# Designing a minibinder for an LprI-like domain

The surface this binder covers is mostly helical, mixing charged side chains with nonpolar patches, and it takes in a short stretch of loop. It belongs to a Pseudomonas protein containing a lysozyme inhibitor LprI-like N-terminal domain.

Target sequence: MRHLALLLLGLCMAISAAESEDPCQQGSAMAANLCHGPAWQAAEDELQRSYDRLLSHFKEYEPELVVELRDAQRSWIRQREQSCSLYARSRVQGSPWTGFWAAQCMAEQARARAAWLKTMLEDEL

The starting minibinder, 82 residues long: MKFTEAQVLQLFYFLLNQAKSYPKFFKSDEPDDKKFIREKIKEKIEELEYFKKEAENINPSLIDKYEEIKKIMEDKIEELEN

Predicted complex (target, then binder):
Amino acid sequence: MRHLALLLLGLCMAISAAESEDPCQQGSAMAANLCHGPAWQAAEDELQRSYDRLLSHFKEYEPELVVELRDAQRSWIRQREQSCSLYARSRVQGSPWTGFWAAQCMAEQARARAAWLKTMLEDEL
Amino acid sequence: MKFTEAQVLQLFYFLLNQAKSYPKFFKSDEPDDKKFIREKIKEKIEELEYFKKEAENINPSLIDKYEEIKKIMEDKIEELEN
Repeated sequence: MRHLALLLLGLCMAISAAESEDPCQQGSAMAANLCHGPAWQAAEDELQRSYDRLLSHFKEYEPELVVELRDAQRSWIRQREQSCSLYARSRVQGSPWTGFWAAQCMAEQARARAAWLKTMLEDEL
Repeated sequence: MKFTEAQVLQLFYFLLNQAKSYPKFFKSDEPDDKKFIREKIKEKIEELEYFKKEAENINPSLIDKYEEIKKIMEDKIEELEN
């Protein structure tokens, strides 16, 4: 009666426990999307939401700060890429793995930036 | 150190995803925003090109994927030029 559910649960546990199968260690395009795509996208989406909320607030209540916010965000994006390139190259050089280390760094900094933008909006309210 | 075909593809898709992310921050008709996005995507194309020779050495058919991804990025730049 529940044999199909038990088989599915057993299969899921076997998959999750079978080996240190980190999608980031798999070499396929599918593995790359499973490892990096969702996590990177979630961090970038949260950053975008936090930025859009603060931008909308400034457009309505402090329009003189809109240009300054856009300039700050552009500068931050450049700084993030320089910093994460430096970080990645300090861990490995001459390797496609430099790109993976940079991507992890960029996602972490996106989460930190999103939190800072949220705090700035909360202070305005 | 020997890289696998899949590791190179993973890097190619990372660069493509980053290039796609820039327009999301600057949803504006403002010329400075468009210029900034174009510059960033061009930088990702340059990063993609660093790995072209490595891809070719591993499997020449990866050049087809490199060209496909580069074309998507170039089309994005063209969209931003009006």

All structures and outcomes here are predicted computationally, not measured by experiment. Each variant mutates the binder and is compared with the working design, the best one so far. Residues belong to the binder unless marked as the target's.

## Helix contacts

Problem: F14, in helix 1, rests against target A103. What does adding a hydroxyl with F14Y do?

Solution: The ranking is essentially unchanged, so F14 stays. The binder shifts, but tyrosine still meets target A103, suggesting there is room for the hydroxyl but no reward.

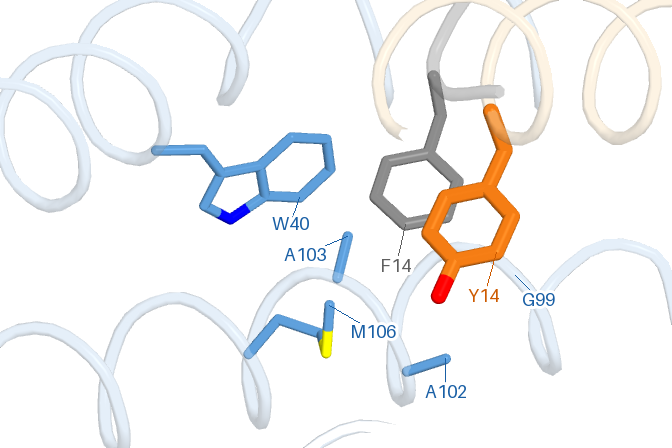
F14Y, with the old side chain gray, the new one orange, and target residues including W40, A103 and M106 blue. Throughout, dashed lines are the polar contacts of just the one model drawn; a bond that most other predictions lack is treated as absent in the text.

Problem: In helix 1, Q7 grazes target P96, while K24 hydrogen-bonds to target Q41 and has a backbone hydrogen bond with target Q48. How do Q7L and K24L fare together?

Solution: They are predicted to be tolerated, without gain, and are not kept. In a shifted pose, L7 packs against target P96, and L24 against target Q48 with the backbone bond intact. The added packing may offset the lost bond to target Q41.

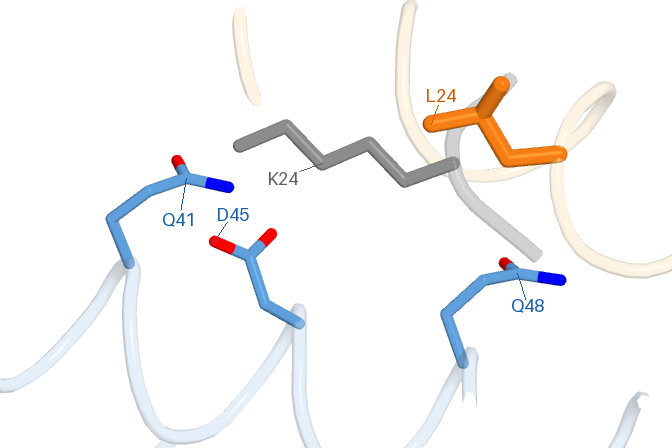
K24L with target Q41, D45 and Q48.

Problem: K44, in helix 2, only just reaches target E81. What happens with K44G?

Solution: The variant ranks lower and is dropped. The model cannot place it with confidence, so there are no contacts to interpret. One possibility is that flexible glycine destabilizes the helix.

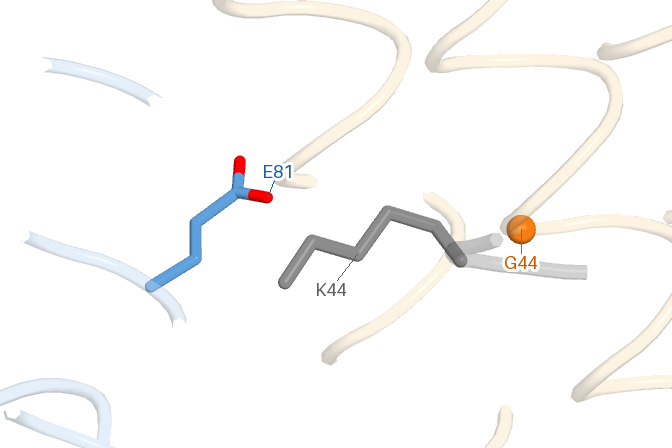
K44G with target E81.

## The loops and the end of helix 1

Problem: F26, in the loop after helix 1, lies against target Q73, R74 and I77. F51, in helix 2, brushes target S95. What comes of F26Y with F51L?

Solution: The calculation has no clear preference, and the working design stands. Y26 packs against target R74 and hydrogen-bonds to its backbone, while L51 has no stable contact. M1 and F3 reach target W97, but Y22 stops packing against target E81, so gains and losses may cancel.

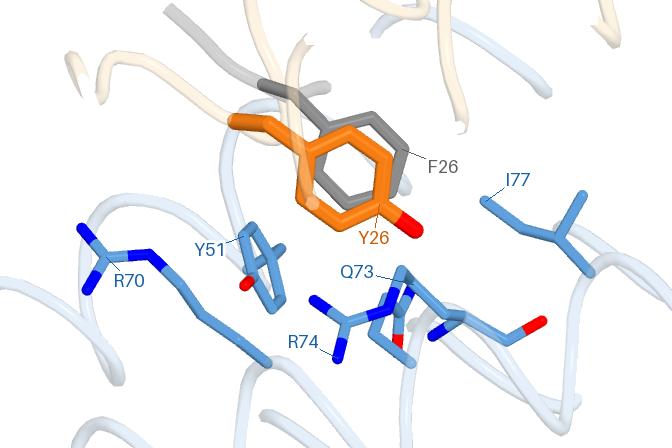
F26Y with target Y51, R70, Q73, R74 and I77.

Problem: F25 ends helix 1, touching target L47, Q48 and I77, with a backbone hydrogen bond to that glutamine. How does F25T compare?

Solution: It ranks about level and is not adopted. The binder moves, T25 meets target E44, and positions 24 and 25 lose their backbone bonds to target Q48. Repositioning apparently compensates for the missing ring.

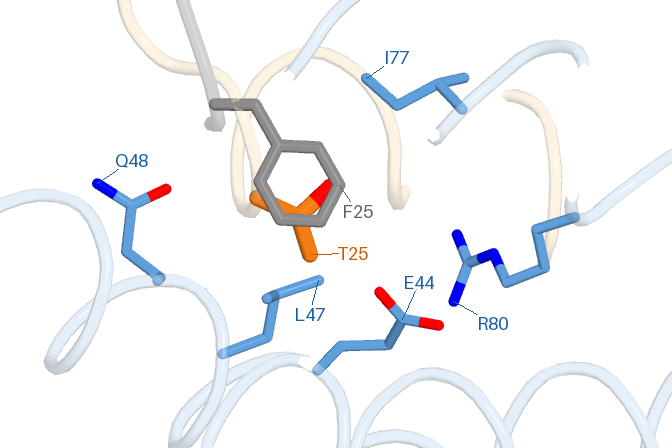
F25T with target E44, L47, Q48 and I77.

Problem: F3, in the N-terminal loop, sits against target S95. What does F3W change?

Solution: The modelled interface improves greatly, and W3 enters the working design. Tryptophan packs against target P96, and helix 1 gains contacts: L9 with target A29, Y13 with target N33, and F14 with target G99. A broad aromatic face suits a proline ring, which may help seat this end of the binder.

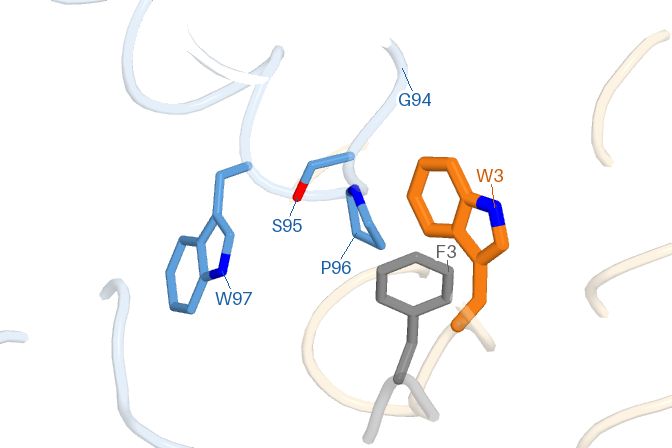
F3W with target G94, S95, P96 and W97.

## Along helix 1

Problem: Q18, in helix 1, lies against target W40 and M106. What is the effect of Q18R?

Solution: It is strongly disfavored by the calculation, so Q18 remains. Arginine forms salt bridges with target E44 and E81, but approaches the positive target R80 and leaves target W40 as the pose shifts. Repulsion and added bulk may outweigh the new charge pairs.

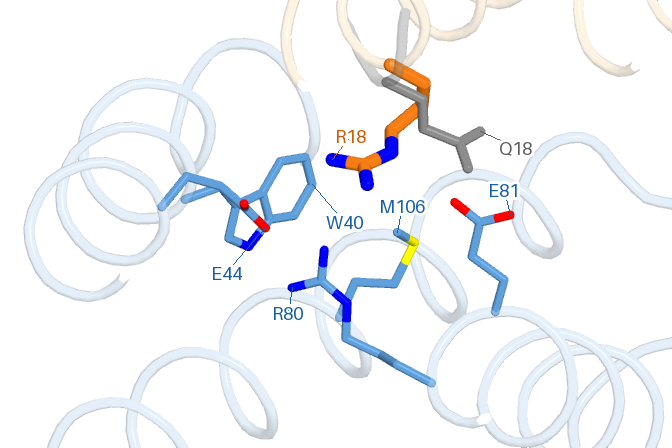
Q18R with target W40, E44, R80, E81 and M106.

Problem: F14 now contacts target W40, G99, A102 and A103, and loop residue K27 skims target Q48. Where does F14M with K27D rank?

Solution: Far lower, and both are discarded. The binder shifts, taking M14 to target N33 and G37, while D27 hardly reaches target R74. Losing the ring's packing or reversing the loop charge could be responsible, but this variant cannot separate them.

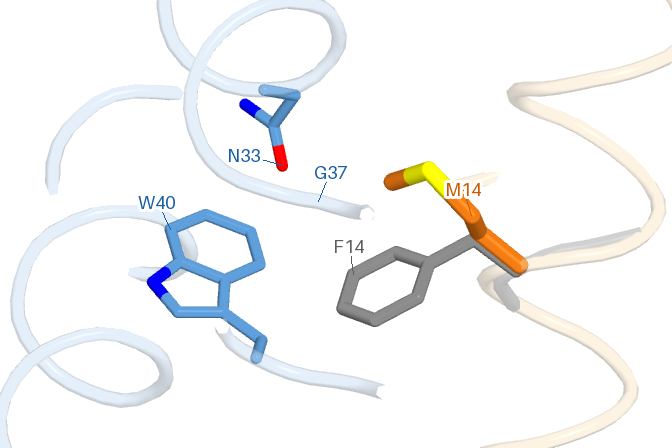
F14M with target N33, G37 and W40, the old binder overlaid on the new pose.

Problem: Q7 packs against target P96. F25 touches target L47 and I77 and has its backbone bond to target Q48. What do Q7D and F25M do together?

Solution: The pair is predicted to be advantageous, and both join W3 in the working design. D7 stays on target P96, while M25 keeps the backbone bond and lies against target L47, Q48 and Y51. Flexible methionine may fit this patch well, though neither mutation can take sole credit. Helix 1 loses contacts with target G27, A29 and A32, as in the previous two variants, so that loss alone is unlikely to explain their decline.

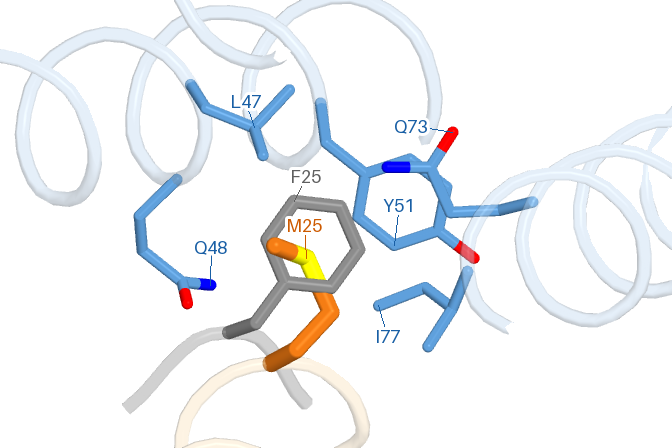
F25M with target L47, Q48, Y51 and I77.

## Around the target's arginines

Problem: S21, in helix 1, has no lasting contact, and D32, in helix 2, sits near the similarly charged target D71. How does S21I with D32E fare?

Solution: The modelled interface deteriorates sharply, and neither is kept. I21 reaches target E44, E32 grazes target R74, and M25 trades its packing against target Q48 and Y51 for target I77. That rearrangement may contribute, but the cause is not isolated.

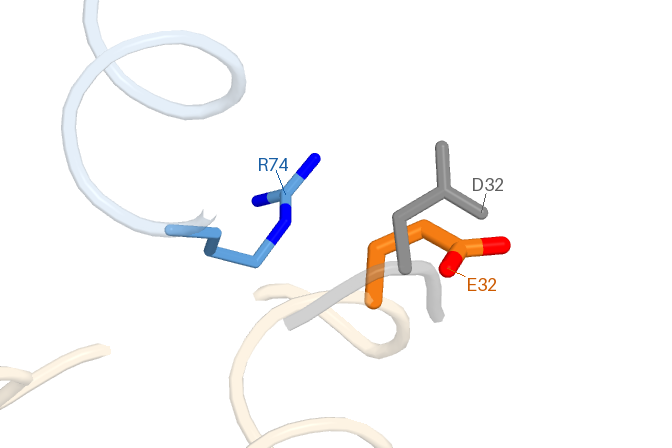
D32E with target R74.

Problem: Loop residue E30 packs against target R70 and forms a salt bridge with it. What follows from E30W?

Solution: The mutation is predicted to be tolerated but no better, so E30 stays. Tryptophan spreads over target K59, V66 and R70, while D32 gains salt bridges to target R70 and R74. These plausibly make up for the lost charge pair.

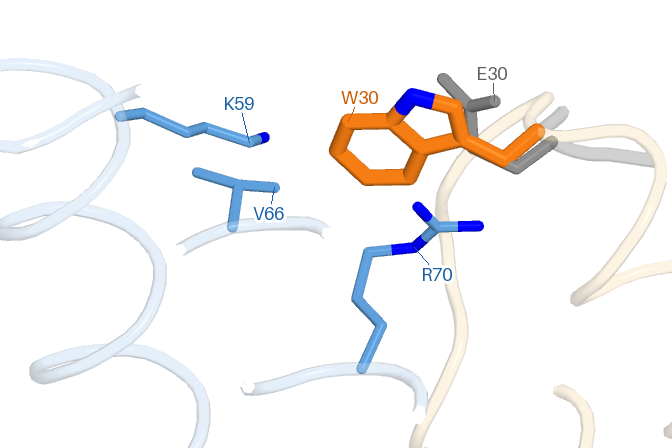
E30W with target K59, V66 and R70.

Problem: D32 still lies near the negative target D71. What happens when D32Y removes its charge?

Solution: The variant ranks much lower and is rejected. Tyrosine makes only glancing contact with target R74, and K24 loses a salt bridge to target D45. The contacts do not fully explain the drop, but a short acid may suit the nearby arginines.

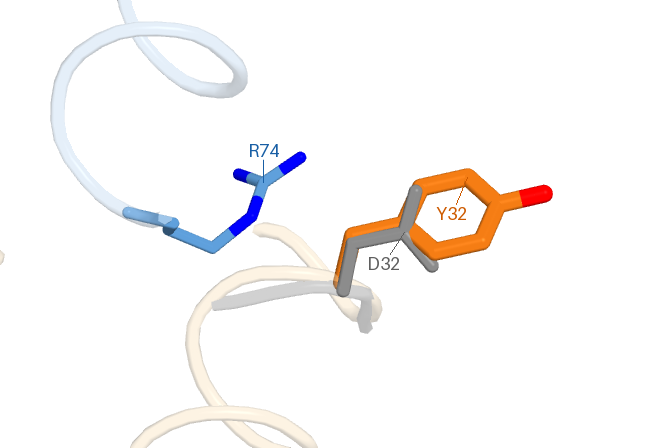
D32Y with target R74.

Problem: D32 neighbors target D71, and K40, further along helix 2, forms a salt bridge with target E81. What about D32E with K40M?

Solution: The combination is predicted to be highly damaging and is set aside. E32 scarcely meets target R74, and M40 packs against target E81 without pairing with its charge. K24 loses its bridge to target D45, and M25 its hold on target Q48. Both D32E variants fall steeply, which casts suspicion on the longer acid without proving it responsible.

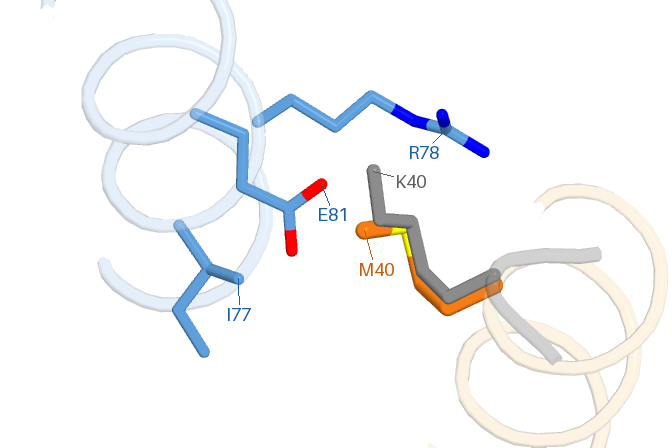
K40M with target I77, R78 and E81.

Problem: In this working design, F14 touches target A103 and E30 pairs with target R70. How do F14M and E30D compare?

Solution: The modelled interface holds about steady, and the working design is unchanged. M14 meets target G99, and D30 touches target R70 without the salt bridge. Methionine can evidently be accommodated at position 14, hinting that its earlier setback involves K27D or the different background.

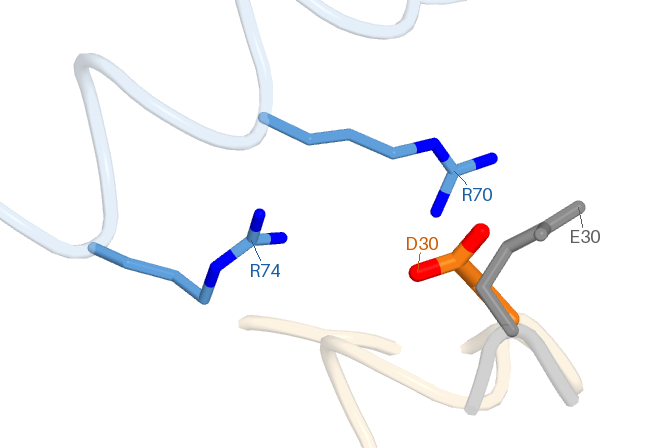
E30D with target R70 and R74.

## Facing target E81

Problem: Q18 now lightly touches target E81 and M106, while K40 forms its salt bridge to that same glutamate. What results from Q18R with K40M?

Solution: The calculation disfavors the pair, and it is dropped. R18 takes over the bridge to target E81, against which M40 merely packs, and M25 loses packing with target L47 and Q48. The arginine again lies near target R80, consistent with repulsion in both Q18R variants.

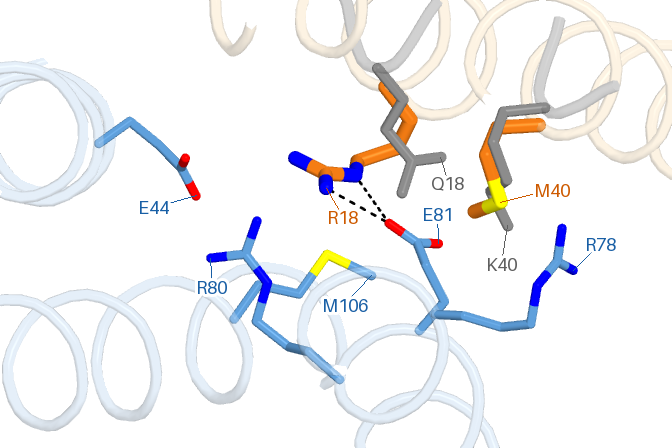
Q18R and K40M with target E44, R78, R80, E81 and M106.

Problem: M25 lies against target L47, Q48 and Y51, and K40 pairs with target E81. What do the smaller, polar side chains of M25S and K40N do?

Solution: This variant ranks lower and is not carried forward. In a shifted pose, S25 hydrogen-bonds to target D52 and N40 to target R78. Those bonds probably fail to repay the lost methionine packing and the salt bridges from positions 24, 27 and 40.

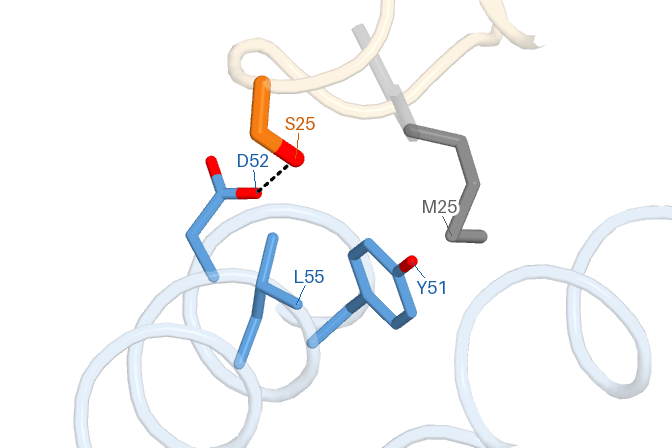
M25S with target Y51, D52 and L55, the old binder overlaid on the new pose.

## The whole interface

The best design carries F3W, Q7D and F25M, and ranks far higher than the start.

Its sequence: MKWTEADVLQLFYFLLNQAKSYPKMFKSDEPDDKKFIREKIKEKIEELEYFKKEAENINPSLIDKYEEIKKIMEDKIEELEN

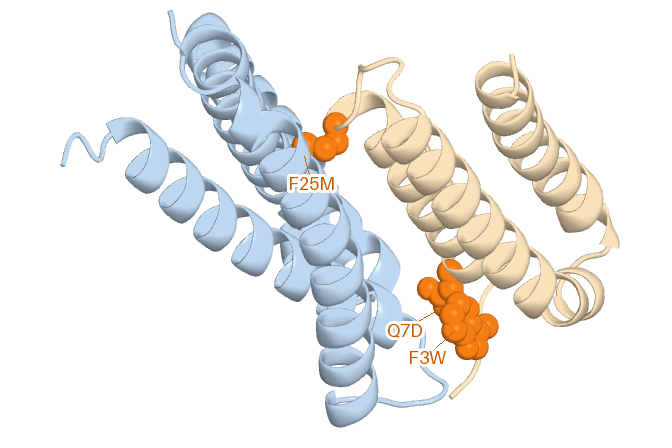
The whole complex, with the target pale blue, the binder pale orange, and the side chains changed by F3W, Q7D and F25M as orange spheres.

The predictions most clearly favor tryptophan at position 3, against target S95 and P96. They also favor D7 and M25 as a pair, with methionine on target L47, Q48 and Y51. Y22, F26 and F36 supply aromatic packing around target I77, although none is varied alone. Positions 14 and 30 appear more permissive: the first accepts tyrosine and, in one setting, methionine, and the second an acid or tryptophan.

The favored model also matches charges. K24, K27 and K40 pair with target D45, D52 and E81 respectively, K44 joins in at that glutamate, and E30, D33 and E39 meet the target's arginines R70, R74 and R78.

The calculations argue against arginine at position 18, glycine at 44 and tyrosine at 32, where aspartate remains preferred despite its like-charged neighbor. Keeping K27 and K40 also looks prudent, though that evidence comes only from paired mutations.